Side-chain changes in a minibinder against a LytTR family transcriptional regulator

The surface this binder covers on its target, a LytTR family transcriptional regulator, is a set of strands and their adjoining loops. One part is polar, with glutamate, glutamine and basic side chains around a short turn. The other is a largely hydrophobic patch of tyrosine, methionine and leucine, bordered by polar loop residues. The binder is a helical protein of 81 residues.

Target sequence: MQTFFFVKEQGRYVRVDFASILFIEARSNYVQIVTGSRVFMCLVSMRQIEKLLPADSFCRVHRSYIVGISSIQSFDKERIYLDDRMIPIGDRYRSALHRSVTMVRCKNGDSVLMGEEDESFVLMDDED

Starting binder sequence: MSEETFKSIVSFVILFIFRGDPDQAVKLLKEFLGLTDEKAKKVVDFVLKVKKEHGLTLEDYDNKDLLKDYPEIKDFVKSNL

Modelled complex:
């Protein structure tokens, strides 16, 4: 499977390595492909370019944004943080983001198990 | 800004001019290169002048390197930064 595609700039196709792509932003009538070294602009739709990208390496997180998963430094419910950029998470895209990344889920102690003050419920801990 | 990114921006500007959308070309020049509205319009007018003088078409854009063949375009953009 290829690790790059080519973007046309006039009479020439220029290589863009997928690993170099930080994010892709939809503009009014073109997309902007932002890499660590430069920016490319091309007349394609977000839907078209999404299909050209490896699904295990990129995630559509907003109607206007596709992010390279490896470029994500952190995220909260509303935003993804890259090194020097903040990208919004669309409500309809949040589930797809969560399925695309590995998250360590930590519970707040035994708050769910302690909500009814039933100590026998605590004894159902699998590790004991 | 890298020289490659600058060339990409100017190439994209030329594309919109050749497609008959000079307003989008002005927006690109202002947003990416920081030109004033007046300077951006001067650049668009200059590119249109070069296009007319040499009979350039969208086919020429797609098959040539207009920044190499017409370096005065890049030079004019730089003089208006």
């Amino acid at each position: 499977m290829q690790t790059f595609f080519f973007v046309k700039e006039q009479g020439r196709y220029v290589r863009v390595d997928f690993a170099s792509i930080l994010f892709i932003e939809a503009r009014s009538n073109y997309v902007q492909i932002v890499t660590g070294s430069r920016v490319f602009m091309c007349l394609v739709s977000m839907r078209q370019i999404e299909k050209l990208l490896p699904a295990d390496s990129f995630c559509r997180v907003h109607r206007s944004y596709i992010v390279g998963i490896s470029s994500i430094q952190s995220f909260d419910k509303e935003r993804i943080y890259l090194d020097d950029r903040m990208i919004p998470i669309g409500d309809r895209y949040r589930s797809a983001l969560h399925r695309s990344v590995t998250m360590v889920r930590c519970k707040n102690g035994d708050s769910v198990l302690m909500g009814e003050e039933d100590e026998s419920f605590v004894l159902m801990d699998d590790e004991d | 800004m890298s020289e490659e990114t600058f060339k990409s921006i100017v190439s994209f500007v030329i594309l919109f001019i050749f497609r008959g959308d000079p307003d989008q070309a002005v927006k690109l020049l202002k947003e990416f290169l920081g030109l004033t509205d007046e300077k951006a319009k001067k650049v668009v007018d200059f590119v249109l002048k070069v296009k007319k003088e040499h009979g350039l078409t969208l086919e020429d854009y797609d098959n040539k390197d207009l920044l190499k063949d017409y370096p005065e375009i890049k030079d004019f953009v730089k003089s208006n930064l």

No experiment stands behind the structures or binding outcomes described here; all are computed predictions.

At the start, the binder's first helix reaches both parts of the site, from target E9, Q10 and R38 to the patch formed by Y30, M41 and L43. Helix 2 lies against target R27, Y30 and Q32, while helix 4 and the loop after it meet the turn around target Q10 and G11. Each step alters the parent sequence, meaning the best design so far, and is judged against it.

The first step is D65Y, in the loop after helix 4, where the aspartate only grazes target Q10. The change is predicted to stabilize the complex. The tyrosine rests against target Q10 and R12 and hydrogen-bonds to R12, so the gain probably comes from a ring that reaches side chains the short aspartate could not cover. Y65 enters the parent sequence.

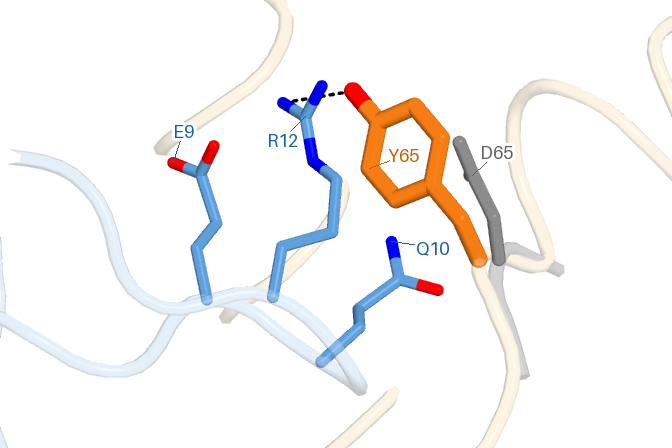
D65Y beside target E9, Q10 and R12, with the old side chain in gray, the new one in orange and target residues in blue. Dashes in these pictures mark polar contacts in a single prediction; the description keeps to bonds found in a majority of the models.

Next is F12I in helix 1, where the phenylalanine lies on target Y30, M41 and C42. The computed call on binding is neutral, and F12 stays. Isoleucine touches target Y30, M41 and L43, and binder F16 now meets Y30 as well. A branched hydrophobic side chain can apparently cover this patch about as well as the ring, perhaps with that help from its neighbor.

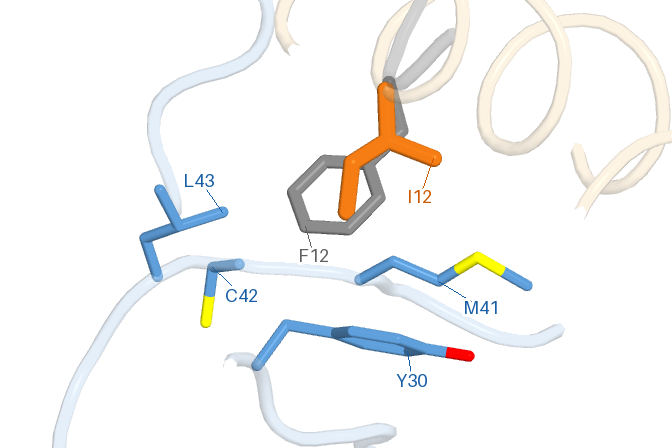
F12I with target Y30, M41, C42 and L43.

E4K+L28A changes a helix 1 glutamate that leans on target R38 and a helix 2 leucine that sits against target Y30. With this pair, the binder is expected to bind less tightly. K4 still touches R38, but A28 has no stable contact, although binder F16 picks up Y30. Either a positive charge beside arginine or the loss of leucine packing could be responsible, and neither change is kept.

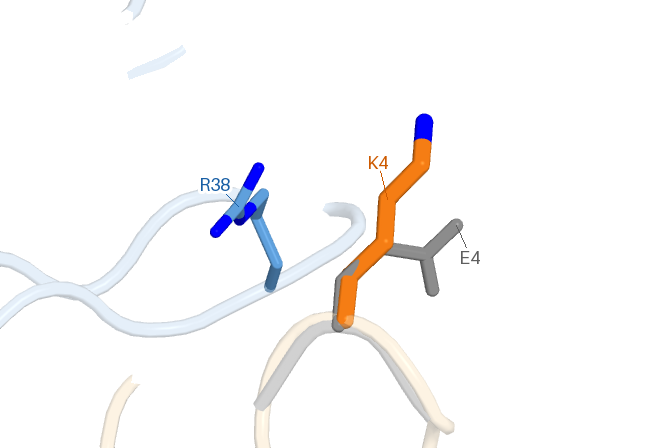
E4K next to target R38.

Y65A removes the loop tyrosine that covers target Q10 and R12 and hydrogen-bonds to the latter. Under this change, modelled binding is worse. Alanine reaches only Q10. Binder Y61 loses its contacts with target Q10 and G11, and binder T5 its packing against V39, while binder L67 gains a hold on Q10. Together with the first step, this suggests that reaching R12 is much of the tyrosine's value, and Y65 stays.

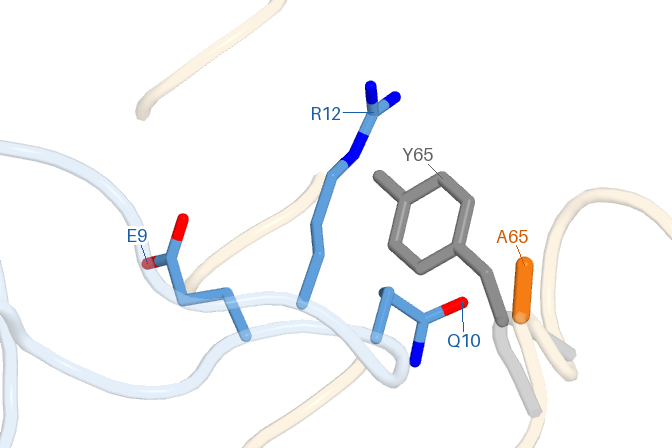
Y65A with target E9, Q10 and R12.

L15S replaces a helix 1 leucine in contact with target L43. The prediction places it below the parent sequence, so L15 is retained. Serine finds no lasting partner, and binder R19 and F12 lose touch with target L43 and C42, respectively. A small polar group is probably a poor cover for this edge of the hydrophobic patch.

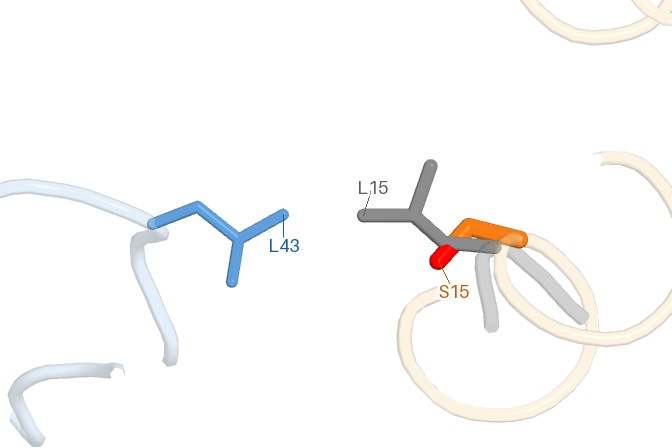
L15S near target L43.

S11T+F12Y alters adjacent helix 1 residues: the serine touches and hydrogen-bonds to target Q10, and the phenylalanine covers Y30, M41 and C42. The predicted outcome is a less stable complex, and the pair is dropped. Threonine preserves the serine's contacts. Tyrosine leaves Y30 and C42 to lie against target E9, F40 and M41, bonding to E9 and the M41 backbone. New hydrogen bonds appear elsewhere, but binder S8 loses its bond to E9 and binder T5 its hold on target V39. The added hydroxyl may compete with these existing interactions, though the two changes cannot be separated here.

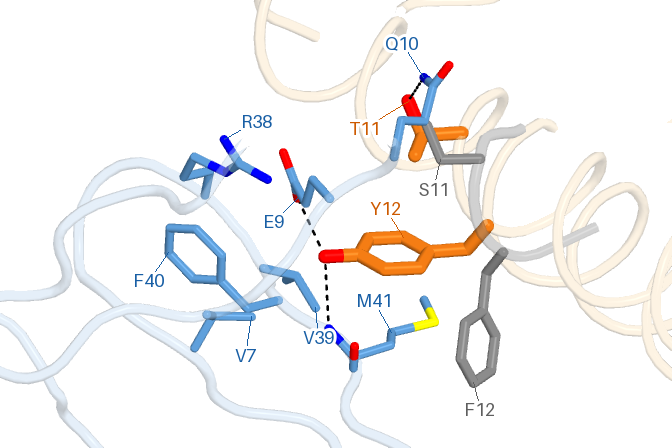
S11T+F12Y among target V7, E9, Q10, R38, V39, F40 and M41.

L66S changes a loop residue that hydrogen-bonds to target Q10 through its backbone. The computed call is strongly unfavorable, and L66 stays. Serine makes no consistent contact, and the hydrogen bonds from binder S11, Y61 and D62 to target Q10, G11 and K8 also disappear. Since serine has the same backbone groups, the leucine side chain presumably holds the loop in the shape that presents them to the target.

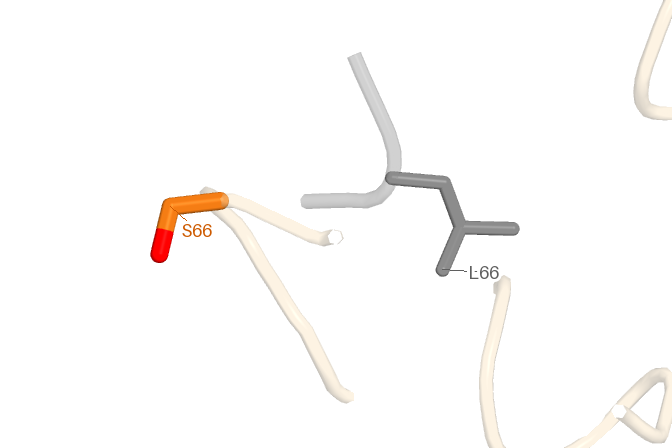
L66S, with the old binder laid onto the new pose.

In the same loop, K64M replaces a lysine whose main chain bonds to that of target G11. The binder is expected to bind about as tightly as before, and K64 remains. Methionine makes the same backbone bond, which suggests that the lysine's charge contributes little here.

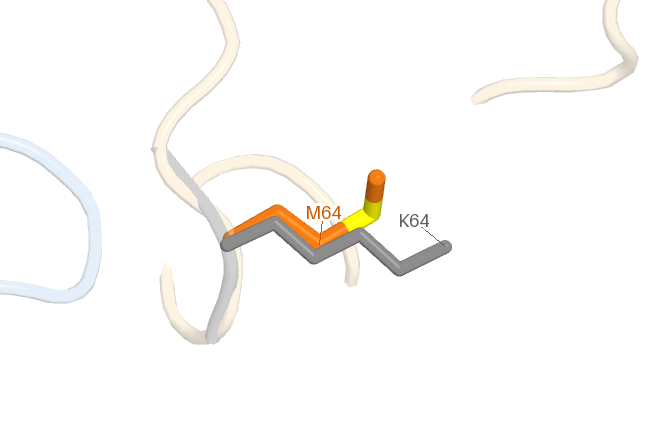
K64M in the binder's loop.

F12V returns to the helix 1 ring lying over target Y30, M41 and C42. Predicted binding is worse, so the parent sequence stands. Valine touches only M41, and a new salt bridge and backbone bond from binder E4 to target R38 evidently do not compensate. Isoleucine is also branched at its beta carbon and was tolerated, so valine's shorter reach is the likelier problem.

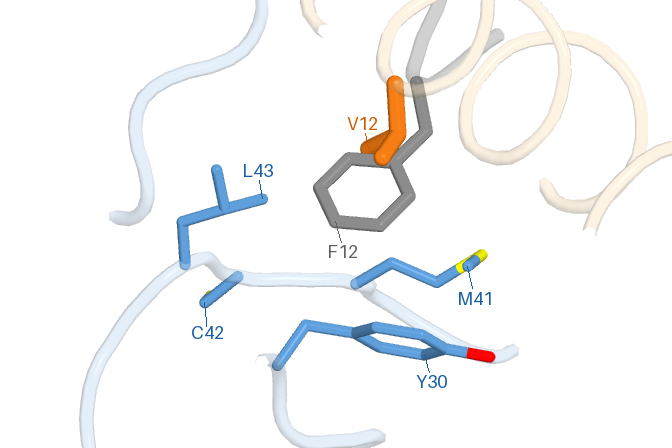
F12V with target Y30, M41, C42 and L43.

E4D+Q24K shortens the helix 1 acid resting on target R38 and replaces a helix 2 glutamine that just brushes target N29 and Y30. The prediction puts this pair above the parent sequence, and both changes are carried forward. D4 stays against R38, while K24 hydrogen-bonds to target S28; binder F12 and R19 give up contacts with C42 and L43. The lysine's reach to the polar loop is a plausible source of the gain, but neither change is tested alone.

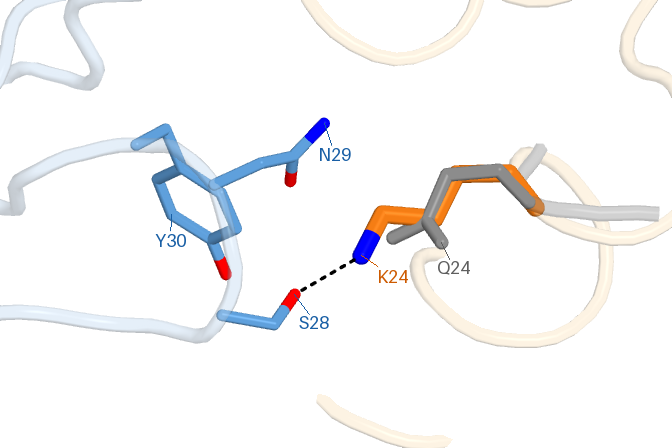
Q24K beside target S28, N29 and Y30.

F12L+K24N changes the phenylalanine, now on target Y30, M41 and L43, together with the lysine bonded to target S28. The pair is predicted to destabilize the complex and is not kept. Leucine retains the same hydrophobic partners, whereas asparagine loses the bond and only skims target N29. Binder S2 also loses its bond to the target S37 backbone. The shorter side chain at position 24 may be the cost, although leucine could also fit less well than the ring.

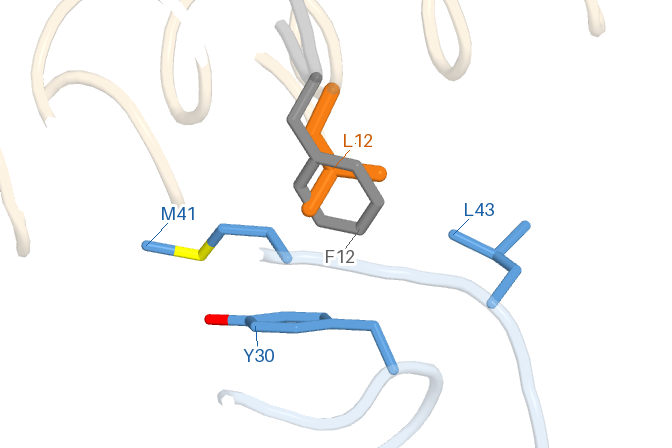
F12L with target Y30, M41 and L43.

F32L replaces a helix 2 phenylalanine that presses against target Y30, Q32 and M41. The computed call is favorable, and L32 joins the parent sequence. Leucine makes only glancing contact with target R27, Y30 and Q32, so the contacts do not explain the gain. The smaller side chain might relieve crowding or sit better within the binder.

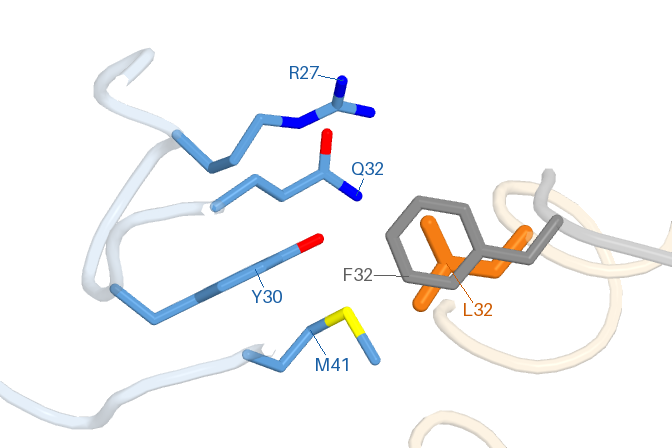
Binder F32L with target R27, Y30, Q32 and M41.

L67F enlarges a loop residue that scarcely reaches target Q10. With it, the binder is expected to bind about as tightly, and L67 stays. The ring is just as marginal to Q10, probably because this position lies at the fringe of the interface. A hydrogen bond from binder E31 to target Y30 and a salt bridge from binder D62 to target K8 appear without evident benefit.

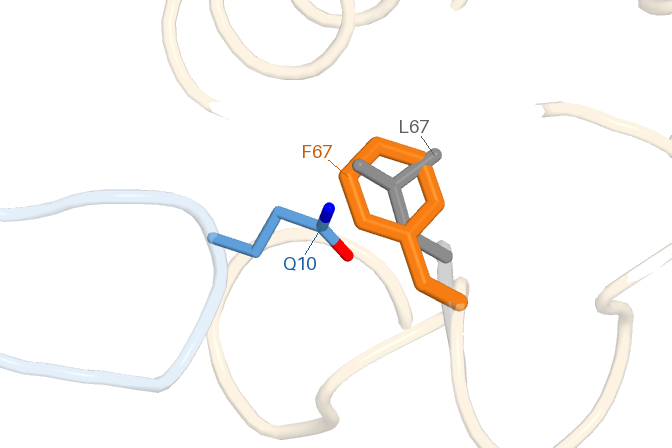
L67F near target Q10.

L28A, now on its own, trims the helix 2 leucine lying against target Y30. Modelled binding is worse, and L28 is retained. Alanine hardly reaches the tyrosine. Helix 1 gains some packing, but binder E31 loses its salt bridge to target R27, and binder S2 and K24 lose hydrogen bonds to S37 and N29, the lysine's partner in this parent sequence. The leucine seems to seat helix 2 on the target, and its loss could account for the earlier E4K+L28A result.

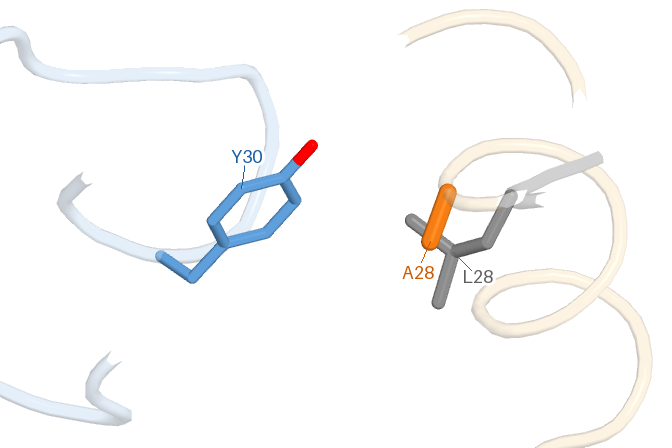
L28A beside target Y30.

L67I swaps the loop leucine at the edge of target Q10 for its isomer. The prediction places it level with the parent sequence, which is kept. Isoleucine likewise only brushes Q10, while binder L66 gains contact with that glutamine and binder E31 bonds to target Y30. Side-chain shape appears to matter little at this position.

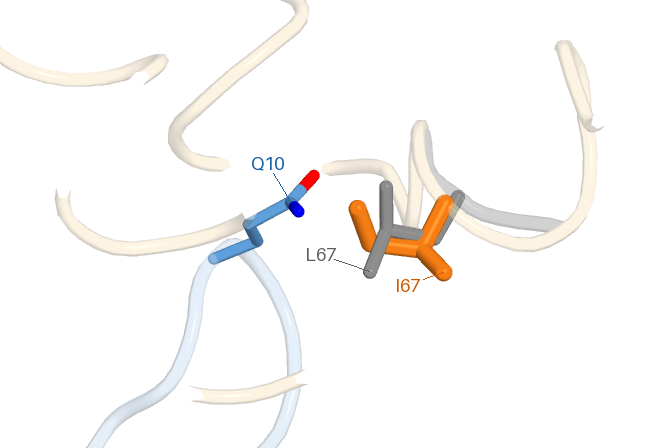
L67I near target Q10.

S8V replaces the helix 1 serine that hydrogen-bonds to target E9 and R38. The change is predicted to destabilize the complex severely, and S8 stays. The variant cannot be placed reliably on the target, so there are no new contacts to interpret. Most likely, valine both removes the hydroxyl that links these charged residues and forces nonpolar bulk into a close polar fit.

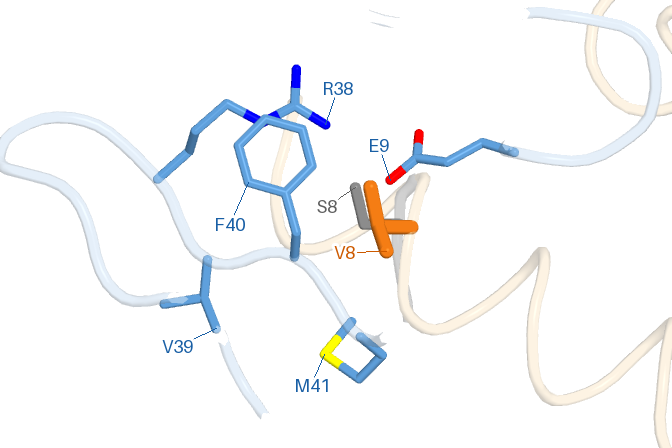
S8V laid onto the earlier design's pose, with target E9, R38, V39, F40 and M41.

F12P+E31F changes the helix 1 ring on target Y30, M41 and L43 and the helix 2 glutamate paired with target R27. The computed call is strongly unfavorable, and neither is adopted. No trustworthy bound arrangement emerges. Proline lacks the amide hydrogen a helix needs and may distort helix 1, while phenylalanine cannot form the salt bridge; either or both could explain the loss.

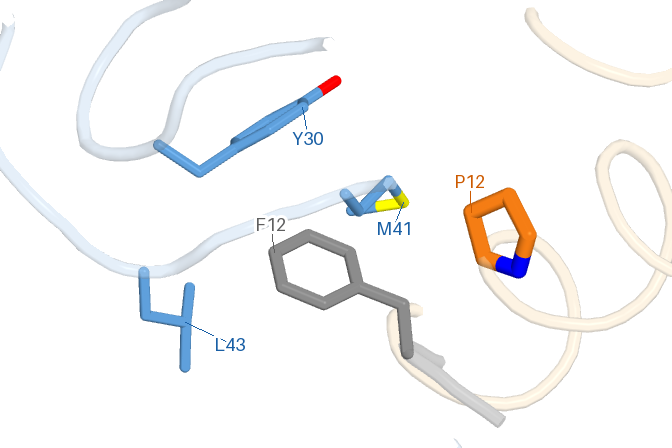
F12P with target Y30, M41 and L43.

L67H puts a polar ring in place of the loop leucine that grazes target Q10. Predicted binding is essentially unaffected, and L67 remains. Histidine does hydrogen-bond to Q10, binder L66 settles against the same residue, and binder D62 pairs with target K8. Polar bonds at the rim may gain little over the bonds to water that they replace.

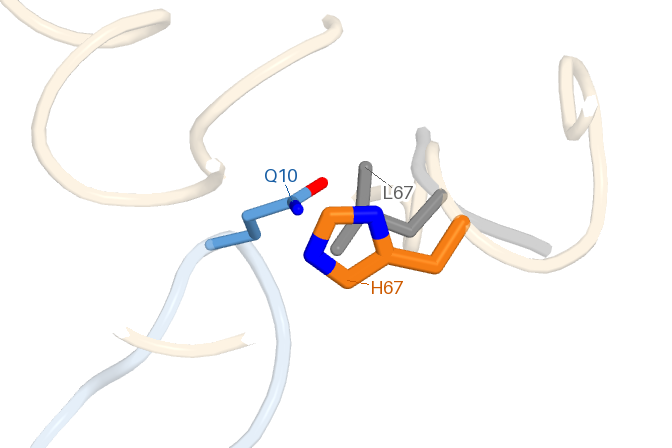
L67H near target Q10.

The best design overall carries E4D+Q24K+F32L+D65Y. It is predicted to bind far better than the starting design, and its interface is modelled with confidence.

Final binder sequence: MSEDTFKSIVSFVILFIFRGDPDKAVKLLKELLGLTDEKAKKVVDFVLKVKKEHGLTLEDYDNKYLLKDYPEIKDFVKSNL

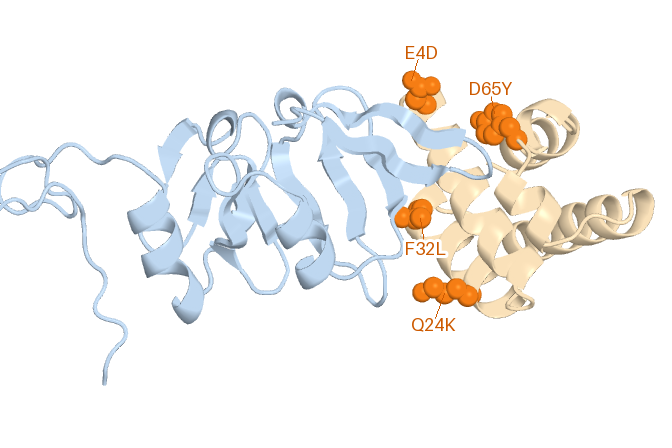
The whole final complex, with the target in pale blue, the binder in pale orange and side chains that differ from the start as orange spheres.

Against this target, the predictions favor a first helix that matches both kinds of surface. Its polar contacts come from small hydroxyl residues: S8 with target E9 and R38, S11 with Q10, and T5 with the V39 backbone. Over target Y30, M41 and L43, binder position 12 does best with a sizeable nonpolar side chain, phenylalanine or isoleucine. Leucine is preferred to serine at 15, even though it makes no steady contact in the final model. On helix 2, the favored arrangement is L28 against target Y30, E31 paired with R27, and leucine rather than phenylalanine at 32. Lysine at 24, reaching target S28 or N29, is favored in combination with aspartate at 4.

Around target K8 to R12, the predictions favor backbone hydrogen bonds from binder positions 61, 62, 64 and 66, with leucine kept at 66 and a tyrosine at 65 lying across Q10 and R12. Positions 64 and 67 tolerate the substitutions tried, without gain. The predictions argue most strongly against valine at 8, serine at 66, and proline at 12 combined with phenylalanine at 31. They also disfavor small side chains at 12, 15, 28 and 65, and tyrosine at 12 together with threonine at 11.